The surface that this binder covers on tubulin-specific chaperone A, from Psoroptidia, is built from helices, with exposed leucines and isoleucines set among polar and charged side chains. The binder is a nanobody, which meets it with its three CDR loops and part of its framework. Nothing here is measured: all structures and binding effects are computational predictions.

The target sequence is: MSDPKINQIRIRTGVLKRSIKEKQSYEQELIRESERLNKMRELQKDEYEINKQQEIINETAMLLPDCQKRITAAYHDLQQLVEGMGEDYAENEIYLAAKALLQESSIP

The starting nanobody is: QVQLQESGGGLVQAGGSLRLSCAASGSISNILGMGWYRQAPGKQRELVAHSFDPLFIKYADSVKGRFTISRDNAKNTVYLQMNSLKPEDTAVYYCNALIFDPSGKLEIYWGQGTQVTVSS

Predicted starting complex, target first:
Amino acid sequence: MSDPKINQIRIRTGVLKRSIKEKQSYEQELIRESERLNKMRELQKDEYEINKQQEIINETAMLLPDCQKRITAAYHDLQQLVEGMGEDYAENEIYLAAKALLQESSIP
Amino acid sequence: QVQLQESGGGLVQAGGSLRLSCAASGSISNILGMGWYRQAPGKQRELVAHSFDPLFIKYADSVKGRFTISRDNAKNTVYLQMNSLKPEDTAVYYCNALIFDPSGKLEIYWGQGTQVTVSS
């Protein structure tokens, strides 16, 4: 509770988690909007309606690069904190949760 | 410009397995996600599985635990391992890809489909 390093790790872990969740929310919306576009094409909706749905998809997709940039920054911030800690923290639950998140979030 | 080619469909008995493949070719810049949909006779096309990145893979409830989606990014290929197949899995399976063009516009591509038939 009073350890400043552990508190920083807790906060930064939360930032990374929320950043990932935000991007996933938009990705899930893209799946739904793509399904809607496909259904509109199968029902042979007019080109105006098809183009409007395409624009909605593109607007959502344009948010993803910024989301990824925030995830990348949050990942590096947390990674630096975790790598700066000694083995005295090796059994700390907050430290271990942060390491697990970094391993799960290691994207090529 | 981009083409998706499915393969691996066929006839299989209930309880069996199949592995579908879909390779993207052409002018490919940045693939956001690839996935699989299916359409049974007289039904709407439905999501089976979609993979955006390692952190986000979505499955239809009806296939969870039986189907596994995976990607080989070096080959621009998505796979669907289908285990414990049931007659209700019978459908045409379509590959789907969401790909950014150089201007940042997201384009959606579909394959021609591959038939999967599960006999009892």

Numbering runs sequentially along each chain and follows no antibody scheme. Each mutant is compared with the parent sequence, meaning the best design so far.

We begin with F52Y in CDR2, where the phenylalanine rests against target E27, L30 and I31. The substitution is predicted to reduce affinity. The mutant cannot be placed reliably on the target, so its contacts are unknown. The added hydroxyl may be costly to bury against a largely nonpolar patch.

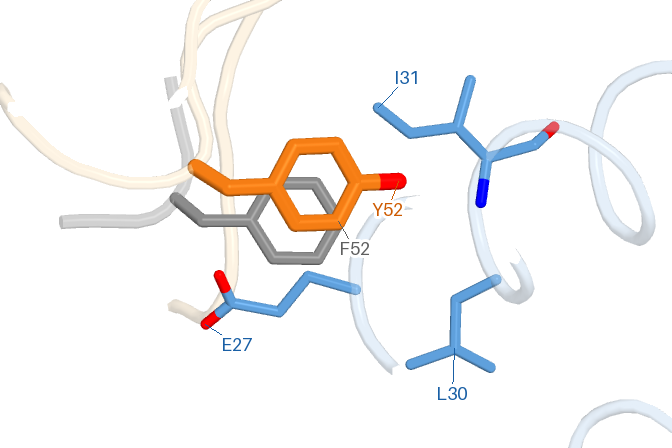
F52Y beside target E27, L30 and I31, with the old side chain in gray, the new one in orange and target residues in blue. These views use one predicted model apiece and draw its polar contacts as dashes; the text follows the consensus of the predictions, so the two can differ.

L98R changes a CDR3 leucine that only grazes target S34. In silico, affinity declines sharply relative to the parent sequence. No dependable binding geometry emerges, but a plausible cause is that arginine brings a charge where it finds neither enough water nor a partner.

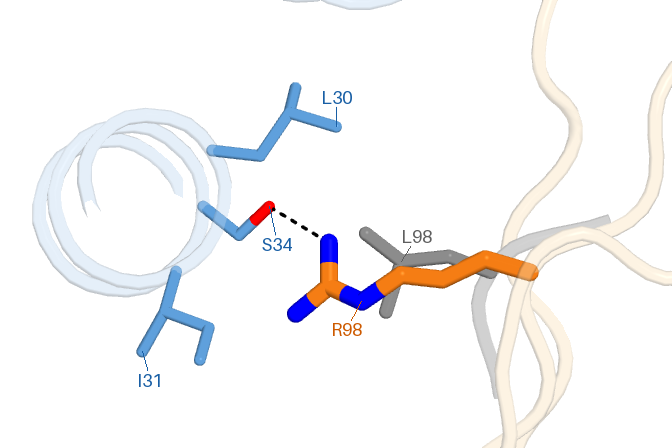
L98R beside target L30, I31 and S34.

The binder is next altered by I108F, at a CDR3 isoleucine lying against target S34 and I57. Its predicted grip loosens. The phenylalanine keeps both neighbors and also reaches target L37, so the contacts do not explain the loss. Touching more of the target need not mean fitting it better.

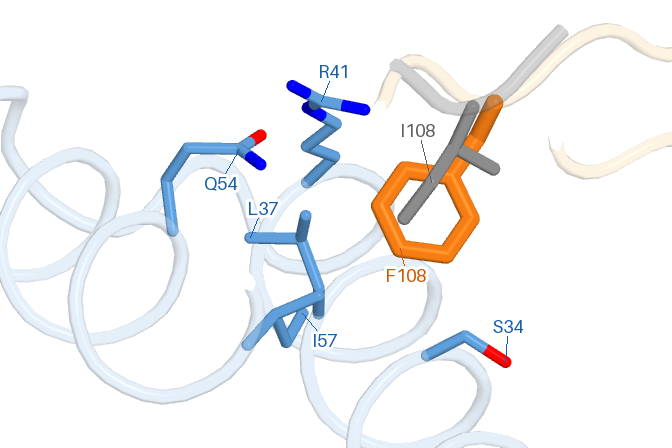
I108F with target S34, L37, R41, Q54 and I57.

D53L replaces a CDR2 aspartate that forms a salt bridge with target K23 while sitting near the like charge of target E27. The substitution greatly reduces predicted affinity, and the mutant's placement is uncertain. Leucine removes attraction and repulsion together; perhaps the attraction matters more, or the loop needs a polar residue here.

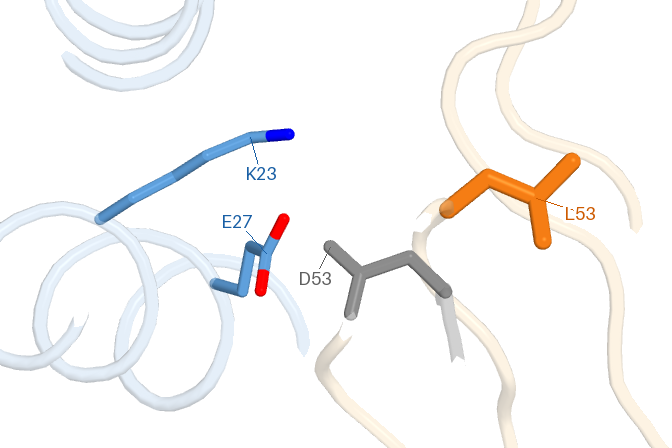
D53L with target K23 and E27.

L106H acts on a CDR3 leucine whose side chain contacts target L30 and A61 and whose backbone hydrogen-bonds to target Q54 and N58. Computed affinity falls below that of the parent sequence. There is no trustworthy structure to inspect, though a polar imidazole is probably a poor partner for two aliphatic side chains.

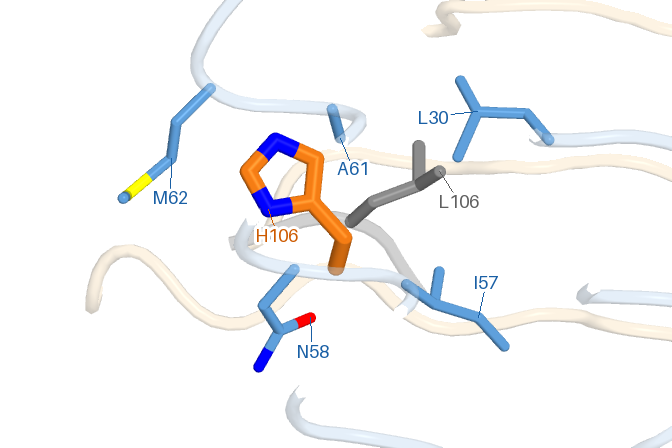
L106H near target L30, I57, N58, A61 and M62.

L55I alters a CDR2 leucine that nestles against target I20 and S105, with a backbone hydrogen bond to target Q24. The modelled grip weakens, and no clear bound arrangement results. Isoleucine is the same size as leucine but branches closer to the backbone, which may disturb the packing or the shape of the loop.

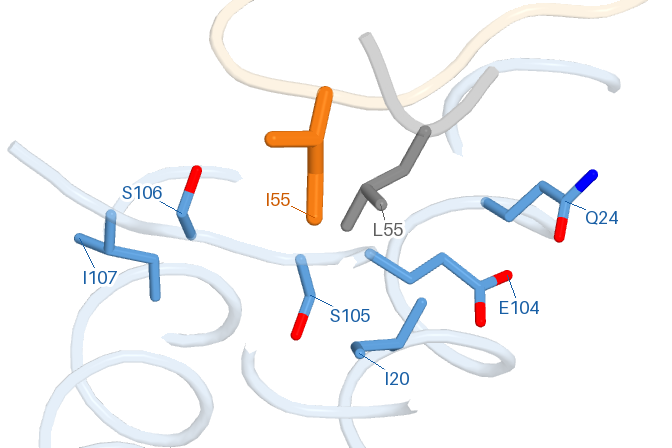
L55I among target I20, Q24, E104, S105, S106 and I107.

L106M returns to the CDR3 leucine that lies on target L30 and A61. The substitution is predicted to be neutral for affinity and is not kept. Methionine preserves those contacts and the backbone hydrogen bonds and adds target I57, while binder F100 picks up target M62. The cost of ordering a more flexible side chain may cancel these gains.

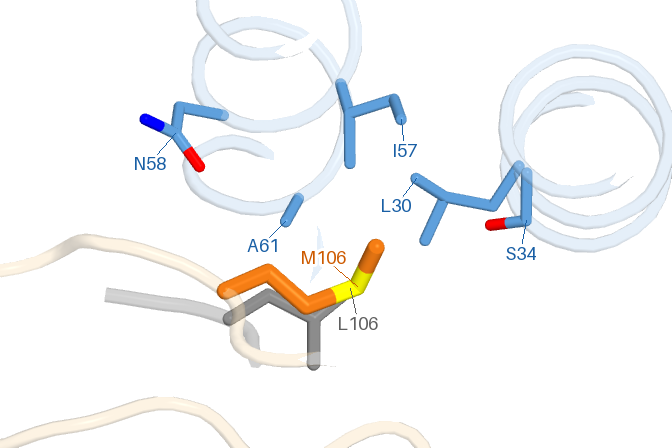
L106M near target L30, S34, I57, N58 and A61.

G104S adds a side chain to a CDR3 glycine that has no persistent contact with the target. In silico, affinity is on par with the parent sequence, which stays unchanged. Serine brushes target M62, and binder L32 loses its packing against target L64. The position seems peripheral enough to tolerate a small side chain.

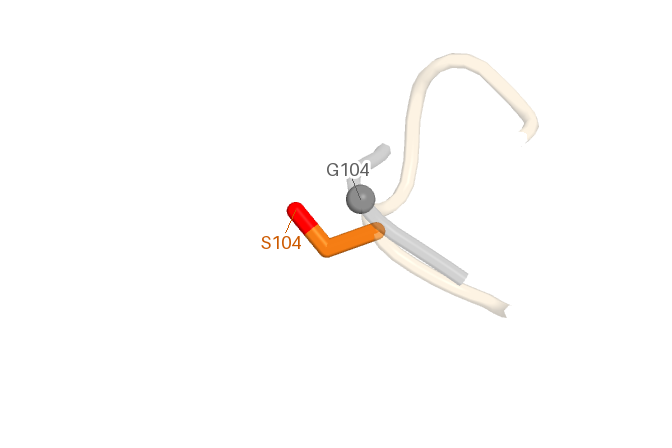
G104S, with no target residue close enough to be drawn.

The binder is now altered by L98F, at the CDR3 leucine that scarcely reaches target S34. Its predicted grip tightens greatly, and this mutant becomes the parent sequence. Phenylalanine packs against both L30 and S34 of the target. The ring probably fills a mostly nonpolar space that leucine underfills and that arginine's charge does not suit. Meanwhile, binder F56 loses contact with target I31, and binder D53 loses both its bridge to target K23 and its closeness to target E27. That salt bridge therefore looks dispensable here, and may not be the whole explanation for D53L.

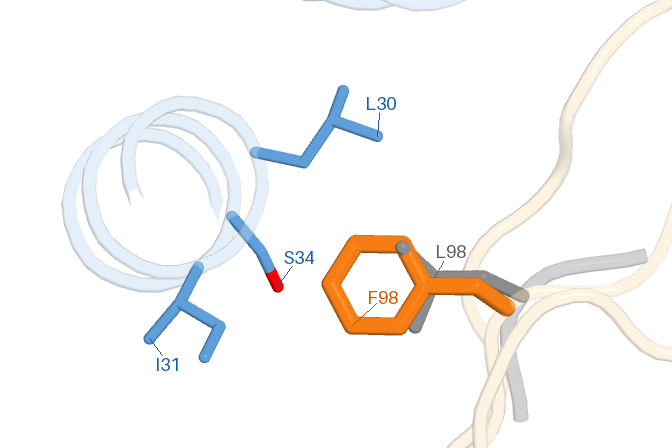
L98F beside target L30, I31 and S34.

P54A changes a CDR2 proline in glancing contact with target K23, Q68 and I107. The substitution enhances predicted affinity and joins L98F in the parent sequence. Alanine makes no lasting contact itself, but binder D53 regains its bridge to target K23, along with its proximity to target E27, and binder F56 again meets target I31. Releasing proline's constraint on the backbone may let these neighbors settle more favorably.

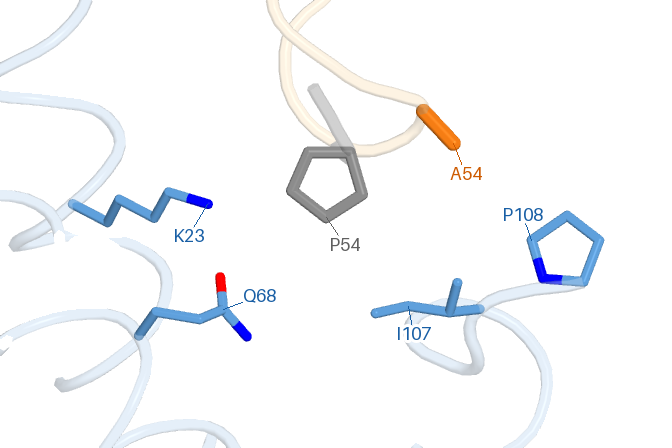
P54A with target K23, Q68, I107 and P108.

K58T shortens a CDR2 lysine that, in this parent sequence, lies along target Q28 and hydrogen-bonds to it. Computed affinity declines. Threonine hardly reaches that glutamine, and binder F56 loses target I31. The new side chain is likely too short to do the lysine's job.

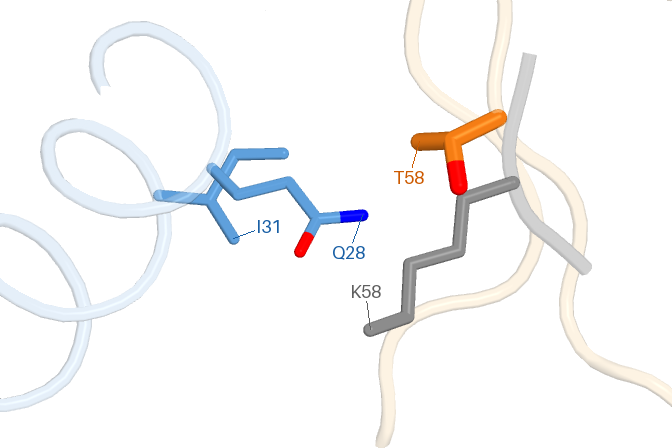
K58T beside target Q28 and I31.

L106M is made again, now with F98 and A54 in the binder. Here the leucine contacts target L30 and A61, and its backbone hydrogen-bonds to target N58. The predicted grip loosens. Methionine holds on to target A61 and N58 and gains I57, but this time gives up L30. Since binder F98 now also presses on target L30, it may change how methionine fits. A mutation that is neutral in one background can evidently cost something in another.

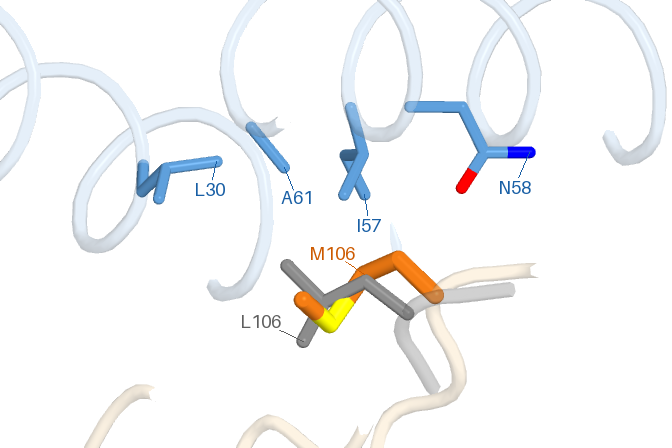
L106M near target L30, I57, N58 and A61.

K58H places a ring at the CDR2 lysine that packs and hydrogen-bonds with target Q28. The substitution is expected to reduce affinity. Histidine makes only faint contact with the glutamine. Like threonine, it is capable of hydrogen bonding but probably lacks the reach.

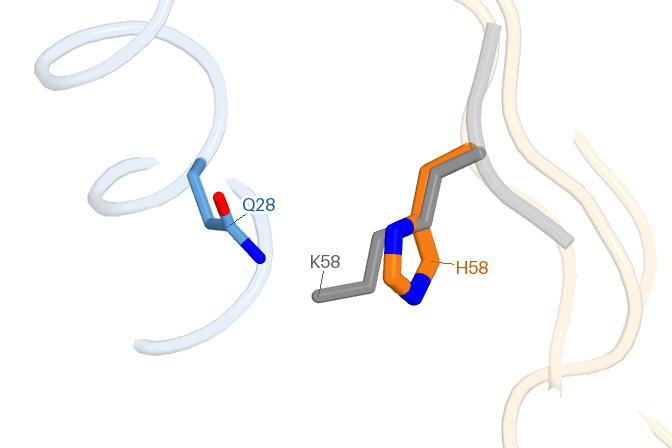
K58H beside target Q28.

I108N puts an amide in place of the CDR3 isoleucine resting on target S34 and I57. In silico, affinity drops relative to the parent sequence. Asparagine stays against target S34 and hydrogen-bonds to it, but loses target I57, while binder L106 loses target L30. The new bond apparently fails to repay the lost hydrophobic packing.

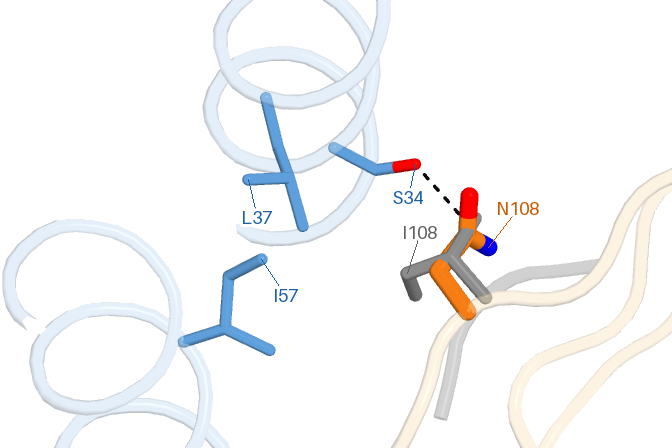
I108N with target S34, L37 and I57.

In CDR1, the binder is altered by L32I, at a leucine that leans on target L64. Its modelled grip stays about as it was, and the leucine is retained. Isoleucine touches target L30 and L64 only lightly, suggesting that close packing at this position contributes little.

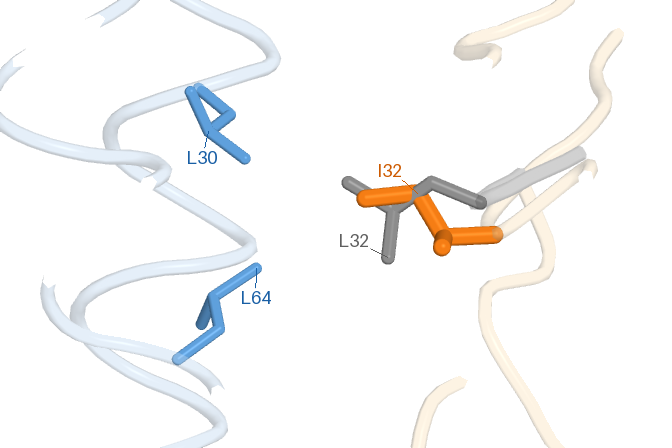
L32I near target L30 and L64.

E107Y exchanges a CDR3 glutamate that just skims target Q54. The substitution is neutral for predicted affinity and is not carried forward. Tyrosine makes the same marginal contact, so neither the charge nor the ring seems to engage the target much.

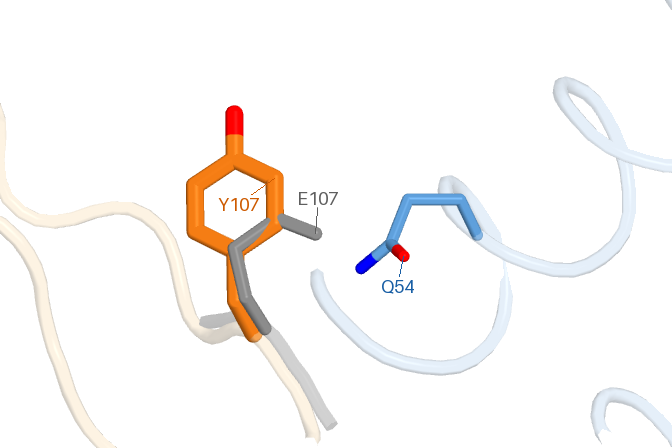
E107Y beside target Q54.

The best design overall carries L98F and P54A. It is predicted to bind far better than the starting nanobody, although confidence in its modelled interface is only moderate.

Its sequence is: QVQLQESGGGLVQAGGSLRLSCAASGSISNILGMGWYRQAPGKQRELVAHSFDALFIKYADSVKGRFTISRDNAKNTVYLQMNSLKPEDTAVYYCNAFIFDPSGKLEIYWGQGTQVTVSS

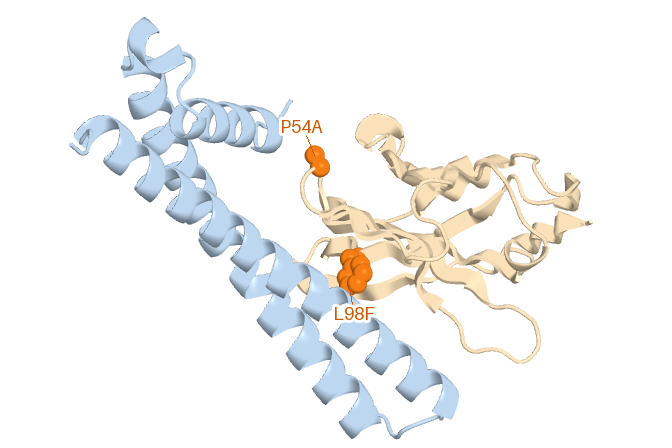
The final complex, with the target in pale blue, the binder in pale orange and the side chains changed by P54A and L98F as orange spheres.

For this target, the predictions favor well-fitted nonpolar side chains over the helical patch formed by L30, I31, S34, I57 and A61. On the binder, that means phenylalanines at 52 and 98, leucine at 106 and isoleucine at 108. Around this core, they favor binder L55 against target I20 and S105, binder D53 near target K23, and the long binder K58 reaching target Q28, with alanine preferred to proline at binder position 54. Binder Y37, F56, F100 and W110 also line the modelled interface, though no mutation tests them, while binder positions 32, 104 and 107 tolerate the changes tried without benefit.

The predictions argue against putting polar or charged groups into the nonpolar core, replacing binder D53 with leucine, or shortening binder K58. They also warn against treating hydrophobic residues as interchangeable: a larger ring helps at binder position 98, where leucine hardly meets the target, whereas the already well-packed positions 55, 106 and 108 gain nothing from the other shapes tried.